# Substitutions in a minibinder against ribosomal RNA large subunit methyltransferase H

The starting design is a 64-residue minibinder, two helices joined by a loop, that cannot be placed with confidence on its target, ribosomal RNA large subunit methyltransferase H from Streptococcus pneumoniae serotype 4. All structures and effects on binding here are computed estimates, plausible but unmeasured.

Target sequence: MKIKVVTVGKLKEKYLKDGIAEYSKRISRFAKFEMIELSDEKTPDKASESENQKILEIEGQRILSKIADRDFVIVLAIEGKTFFSEEFSKQLEETSIKGFSTLTFIIGGSLGLSSSVKNRANLSVSFGRLTLPHQLMRLVLVEQIYRAFTIQQGFPYHK

Starting binder: MSPRAVWEKKDAELLAVGDEIMAVGFGPPGAESSREFDRLWAQFLDLFDEMQEARDRYLEALAQ

Predicted starting complex, target first:
């Protein structure tokens, strides 16, 4: 099983980069793990809705270029399904048993995700009812992926 | 408090700590910033676990 995380925008803060690197290292003990950080488009302070949609389309095509046809694709979105910790772990395990070789998580940029990316997704997931900042969402995601593996292996990280 | 209200309260507390974490990134880099981040992240993970437990209790109540 390969885990791929595709994100839009650059992490600017060292503490976030370091935290993500630590969880990436821990995940690599259980699965092949790859983080792909895509360039965002500069958004002018007073961008129109038309300009925002053009930016979303450009970012969406970049995301889609990193997804293979046989990837199982999960997008993080506020409207997605919320999971129990054990249920999320079970979902990841079931995807591997069903023969998907790659599980790809998508985190959009500040404007969110294009409809073409959302339509490609096999599943939408939410980690809460309130919107978290996108950069923090990356750290949350890698922690949750690691936690899911510790649950599967009975590792004493999950309470 | 109702199970739903407990869940919503924890979710709001998570957002508040998340905002504090992001605010650390606007300060100067250094050892104090790293220690503040580590403390806030530990707090965030505890709250996240509590929020998920509250969500679990709410969903169980709905399944009755």
């Amino acid at each position: 099983m390969k885990i791929k995380v595709v994100t839009v925008g650059k992490l600017k803060e060292k503490y976030l980069k370091d935290g993500i690197a630590e969880y990436s290292k821990r995940i690599s003990r259980f699965a092949k793990f790859e983080m792909i950080e895509l360039s965002d488009e500069k958004t002018p302070d007073k961008a129109s809705e038309s300009e925002n949609q053009k930016i979303l389309e450009i970012e969406g095509q970049r995301i889609l270029s990193k997804i293979a046809d046989r990837d199982f694709v999960i997008v993080l979105a506020i409207e997605g399904k919320t999971f129990f910790s054990e249920e999320f772990s079970k979902q990841l395990e079931e995807t591997s048993i069903k023969g998907f070789s790659t599980l790809t998580f998508i985190i959009g940029g500040s404007l969110g995700l294009s409809s073409s990316v959302k339509n490609r997704a096999n599943l939408s997931v939410s980690f809460g009812r309130l919107t978290l900042p996108h950069q923090l969402m990356r750290l949350v995601l890698v922690e949750q992926i690691y936690r899911a593996f510790t649950i599967q292996q009975g590792f004493p990280y999950h309470k | 408090m109702s199970p739903r209200a407990v869940w919503e309260k924890k979710d709001a507390e998570l957002l508040a700590v998340g905002d504090e974490i992001m605010a650390v990134g606007f300060g100067p880099p250094g050892a104090e910033s790293s220690r503040e981040f580590d403390r806030l992240w530990a707090q965030f993970l505890d709250l996240f676990d509590e929020m998920q437990e509250a969500r679990d209790r709410y969903l169980e109540a709905l399944a009755q």

Each variant is made from and compared with the baseline, the best design so far. Target residues are labelled as such; all others belong to the binder.

## G25A and E50D

G25A with E50D is predicted to strengthen binding greatly, and this variant becomes the baseline. The binder now takes a definite position, with A25 of helix 1 against target E13 and L16. D50 makes no lasting contact. Alanine may steady the helix while adding a small packing surface, though neither substitution is tested alone.

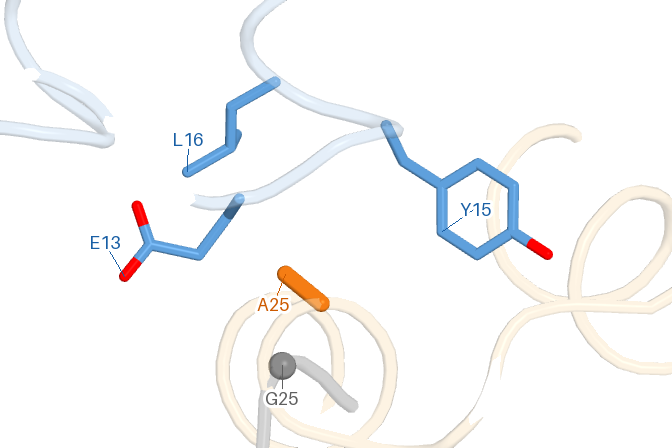
G25A beside target E13, Y15 and L16, with the old residue gray, the new orange and the target blue. Each close-up shows one of several predicted models, with close polar atoms joined by dashes; the description keeps to bonds found in a majority of the models.

## L15M and V24K

Together, L15M and V24K are predicted to weaken binding, so neither is kept. Position 15 shifts from target L130 to L132. K24 only grazes target Y15, where valine packed, and S33 loses its hydrogen bond to that tyrosine. A looser hold on this ring may be the cost.

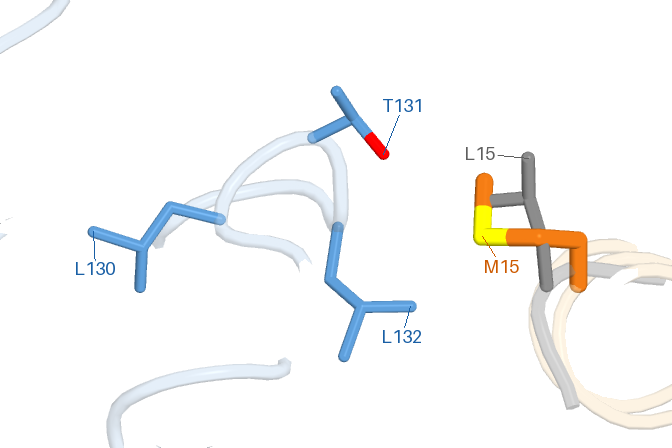
L15M near target L130, T131 and L132.

## L14P, F44L, L45V and D49L

The variant with L14P, F44L, L45V and D49L is predicted to weaken binding sharply and is dropped. No reliable placement remains. In the baseline, F44 covers target L132, L136 and V140, L45 meets target E143, and D49 forms a salt bridge with target R147. Smaller side chains, the lost charge and a helix-breaking proline could all contribute.

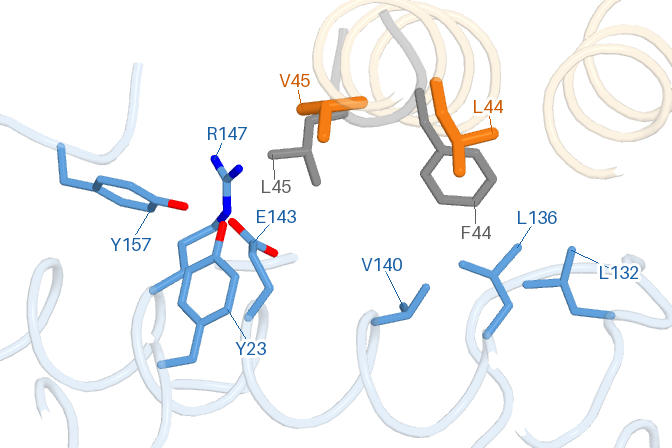
F44L and L45V overlaid on the baseline pose, near target L132, L136, V140 and E143.

## W7Y, V17L, W41L and R55Y

Combining W7Y, V17L, W41L and R55Y is predicted to weaken binding greatly, and the baseline stands. W41 hydrogen-bonds to target Y23 and lies against target Y23, L139, V140 and E143; leucine reaches only L139. Both new tyrosines hydrogen-bond to target R129, but E8 loses its salt bridge there. The missing tryptophan at 41 is a likely cause.

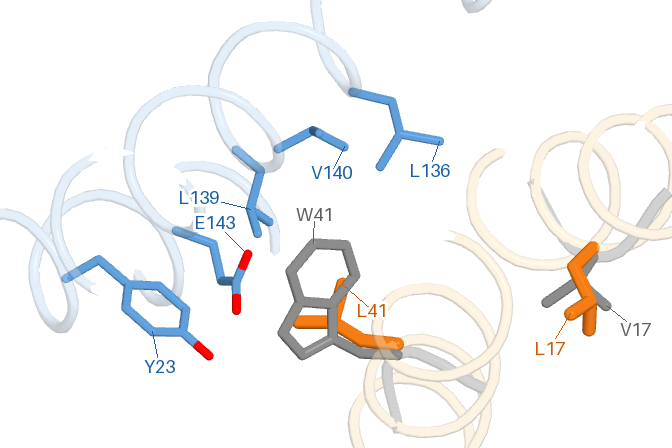
W41L and V17L with target Y23, L139, V140 and E143.

## W7Y, P29S, W41I and D56R

W7Y, P29S, W41I and D56R are predicted to weaken binding severely and are set aside. The binder's position becomes uncertain, leaving no new contacts to interpret. The broad footprint of W41 is again among the things removed.

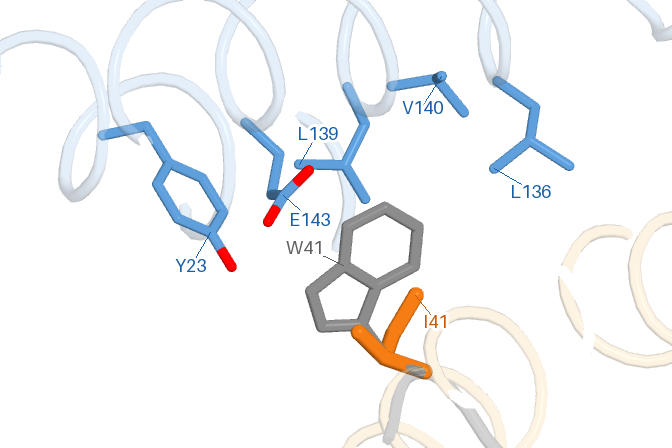
W41I overlaid on the baseline pose, near target Y23, L139, V140 and E143.

## V24W and D56Y

Pairing V24W with D56Y is predicted to weaken binding, leaving the baseline in place. Y56 rests on target F84 as aspartate did, while W24 hardly reaches target Y15. As with lysine, a longer side chain at 24 seems to fit less well than compact valine.

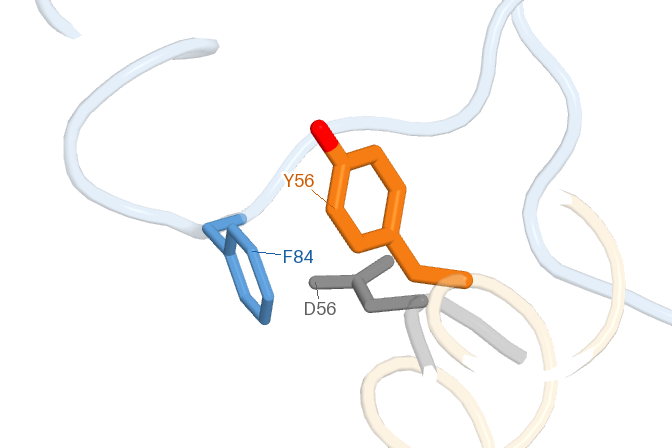
D56Y beside target F84, with the old binder overlaid on the new pose.

## W41I and F48Q

With W41I and F48Q, binding is predicted to weaken greatly, and both are discarded. The binder has no dependable placement. Two aromatic rings leave helix 2 at once, W41 from beside target Y23 and F48 from target F127, probably stripping away much of the buried surface.

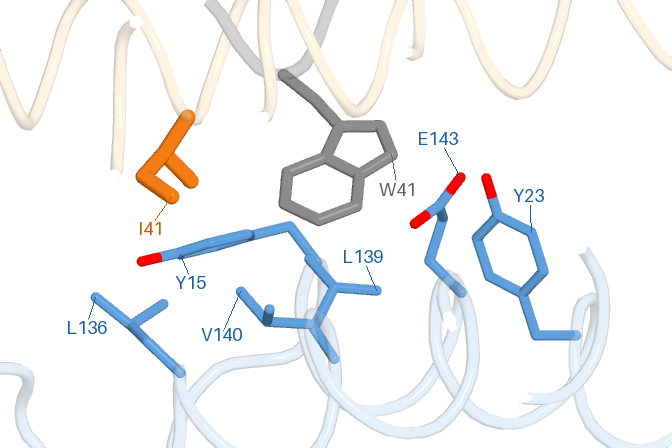
W41I among target Y23, L136, L139, V140 and E143.

## F26N and S34K

Together, F26N and S34K are predicted to strengthen binding, and both enter the baseline. N26 largely gives up phenylalanine's contact with target E13, while K34 holds target Y15 as serine did, through packing and a backbone hydrogen bond. Neither explains the gain. It may come from new packing elsewhere: L15, M22 and M51 meet target L132, E13 and G128, respectively.

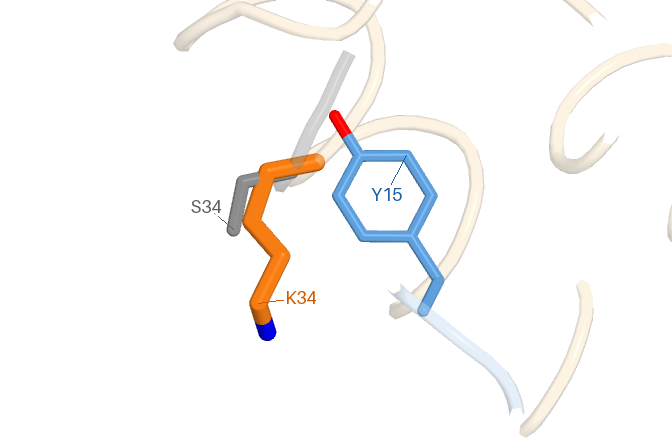
S34K beside target Y15.

## A25I and S33D

A25I with S33D is predicted to weaken binding sharply and is not retained. D33 lacks serine's hydrogen bond to target Y15. I25 meets target K12 and Y15 instead of E13, and M22 and V24 both lose packing. The branched side chain may wedge this end of the helix away.

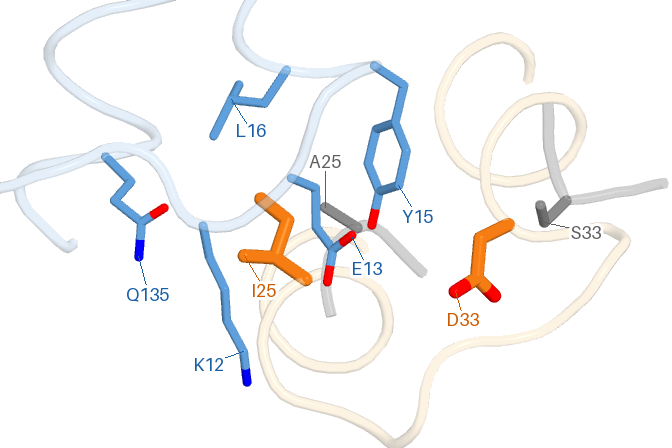
A25I and S33D near target K12, E13, Y15 and L16.

## A25K, F37Y, D49W and Q52L

Introducing A25K, F37Y, D49W and Q52L is predicted to weaken binding greatly, so the baseline holds. The variant cannot be placed reliably. All four original residues touch the target: A25 at target E13, F37 at target Y15 and L16, D49 at target R147 and Q52 at target F84. Their shares of the loss cannot be separated.

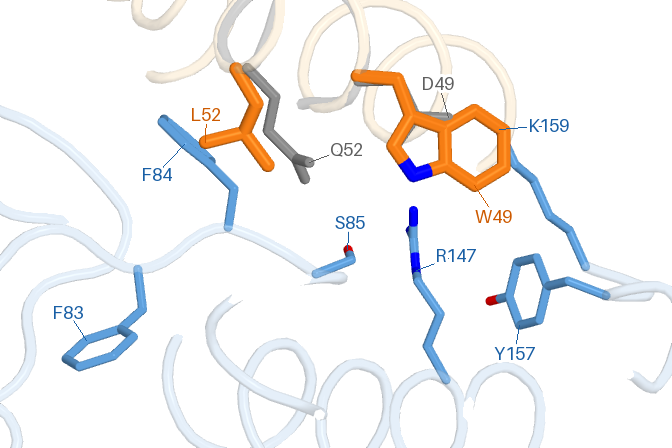
Q52L and D49W overlaid on the baseline pose, near target F84, S85 and R147.

## D11K and L15E

D11K and L15E are predicted to leave binding about the same and are not carried forward. K11 loses aspartate's hydrogen bonds to the backbone of target R129 and L130, but E15 gains one to the backbone of target T131. L14, F48 and M51 take over from L15 against target L130, so the changes may cancel.

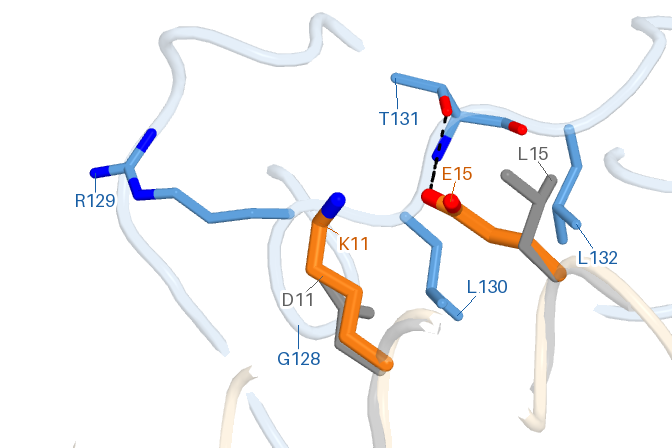
L15E and D11K along target R129, L130 and T131.

## D11Y, I21M, K34F and L45F

The combination of D11Y, I21M, K34F and L45F is predicted to weaken binding severely and is dropped. No trustworthy pose emerges. New rings at positions facing target R129, Y15 and E143 may crowd the interface.

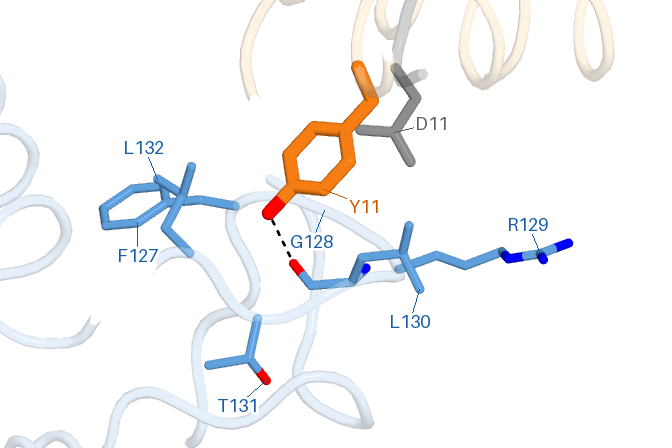
D11Y beside the target loop from F127 to L132.

## W7E and F48Q

With W7E and F48Q, binding is predicted to weaken, and the baseline stays. E7 gains a salt bridge to target R129, but E8 loses its own. F48 sits against target F84, F127 and Q144, whereas glutamine makes only glancing contacts, suggesting that this site prefers a large nonpolar ring.

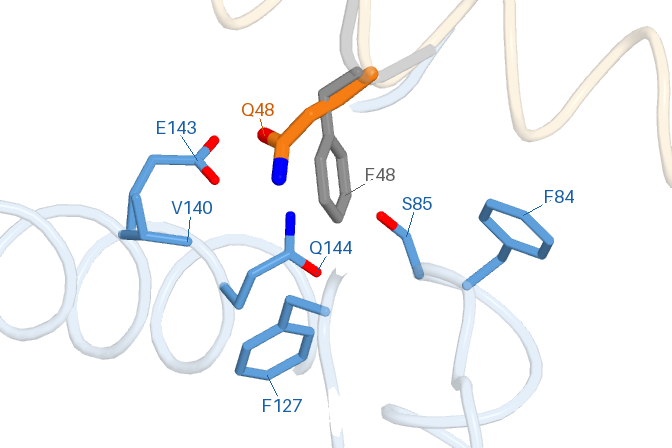
F48Q among target F84, F127, V140 and Q144.

## L15I and A25I

L15I plus A25I is predicted to weaken binding, and neither is adopted. I15 only brushes target L130 and L132, where leucine packed, and E8 loses its salt bridge to target R129. I25 touches more of the target than alanine, adding target Y15 and L16, but extra contacts need not mean a better fit.

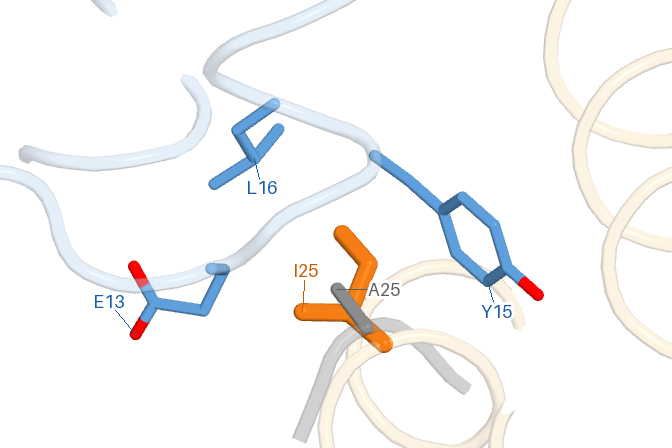
A25I beside target E13, Y15 and L16.

## D11Y, L15M, F44G and Q52A

D11Y, L15M, F44G and Q52A are predicted to weaken binding greatly and are discarded. The binder loses its well-defined position. Glycine removes the F44 ring from target L132 and V140 and may loosen helix 2, although the other three substitutions also alter contacting residues.

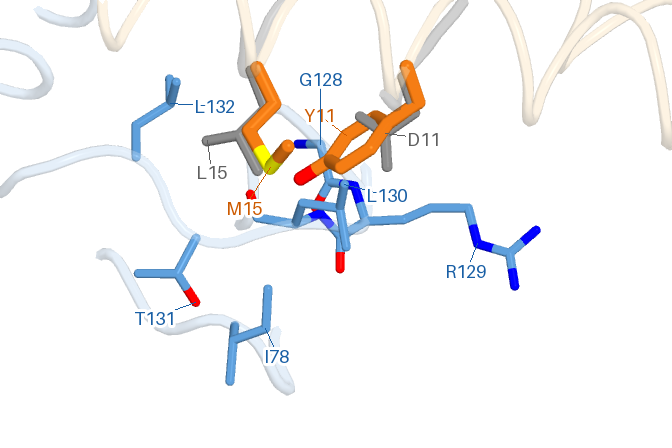
D11Y and L15M overlaid on the baseline pose, near target R129, L130 and L132.

## E8D and L45I

Pairing E8D with L45I is predicted to make little difference to binding, so the baseline is unchanged. D8 preserves the salt bridge to target R129, and D11 trades its backbone bonds for another. I45 merely skims target E143, suggesting that close packing at 45 is not essential.

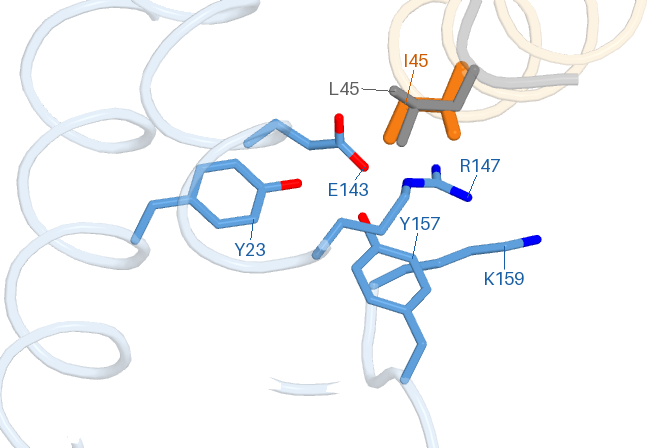
L45I near target Y23, E143, R147 and Y157.

## D11R, L15E, R55Y and D56R

Combining D11R, L15E, R55Y and D56R is predicted to strengthen binding, and all four join the baseline. D56 lay near the like charge of target E87; R56 instead forms a salt bridge with target E86 and rests on target F84. Y55 keeps the packing against target T82 and F84, without arginine's polar bonds. R11 and E15 hydrogen-bond to the target backbone at R129 and T131, while E8 loses its salt bridge. The better charge match at 56 plausibly helps, but no variant isolates it.

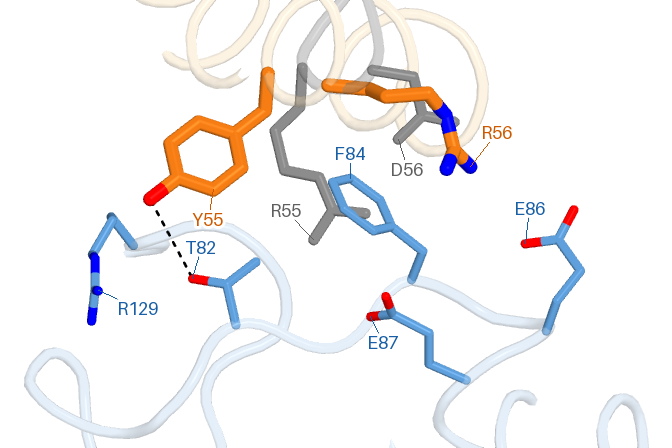
R55Y and D56R with target T82, F84, E86 and E87.

## P29E and S33G

With P29E and S33G, binding is predicted to stay roughly level, and neither is kept. G33 loses the hydrogen bond to target Y15, but P28 gains a backbone bond to that residue. This may compensate, along with E29 meeting target K14 and D49 pairing with target K159.

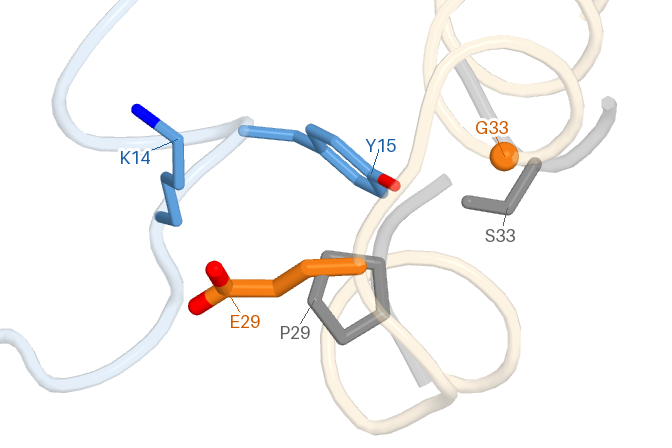
P29E and S33G beside target K14 and Y15.

## W41L and F48Y

W41L with F48Y is predicted to weaken binding, so the baseline stands. Y48 retains phenylalanine's partners, whereas L41 again keeps only target L139. Q52 also loses hydrogen bonds to the backbone of target S85 and F127. Either the smaller residue at 41 or the added hydroxyl at 48 could be responsible.

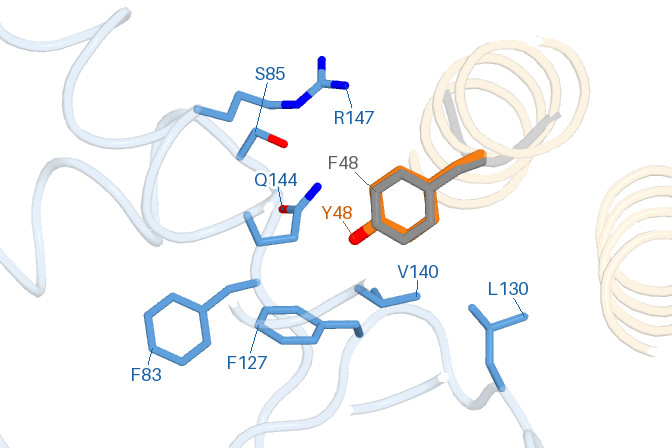
F48Y among target S85, F127, L130 and Q144.

## What the predictions favor

The best design carries D11R, L15E, G25A, F26N, S34K, E50D, R55Y and D56R. It has a confidently modelled interface and is predicted to bind far more strongly than the start.

Final binder: MSPRAVWEKKRAELEAVGDEIMAVANGPPGAESKREFDRLWAQFLDLFDDMQEAYRRYLEALAQ

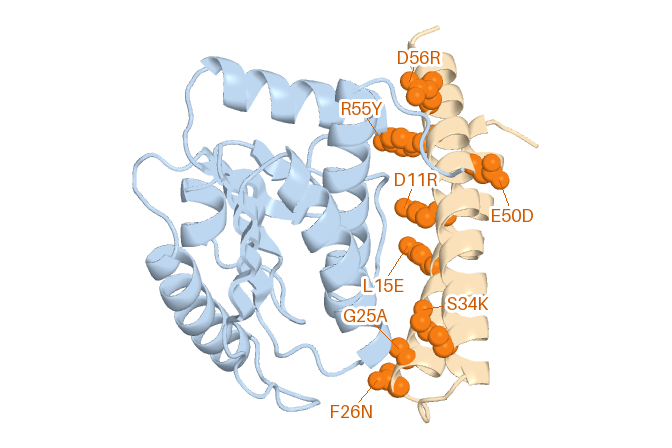
The final complex, with the target pale blue, the binder pale orange and side chains that differ from the start as orange spheres.

The predictions favor an aromatic core on helix 2: W41 against target Y23, L139, V140 and E143, F44 against target L132 and V140, and F48 against target F127, L130 and Q144. Every variant replacing one of these is predicted to weaken binding, though each also carries other substitutions. Complementary polar groups lie alongside, with acidic D49 at target R147, basic R56 at target E86, and Q52 bonding to the backbone around target F84.

Along the target loop at R129 to T131, hydrogen-bonding side chains such as R11 and E15 suit the backbone, while L14 and M51 cover target L130. Around target E13 to L16, the predictions prefer compact V24 and A25, supported by nonpolar M22 and F37 and by hydrogen bonds to target Y15.

Judging from these combined substitutions, the changes to avoid are shrinking the core rings, adding bulk at 24 or 25, placing tyrosine at 11, and exchanging the acid at 49 for a hydrophobic residue.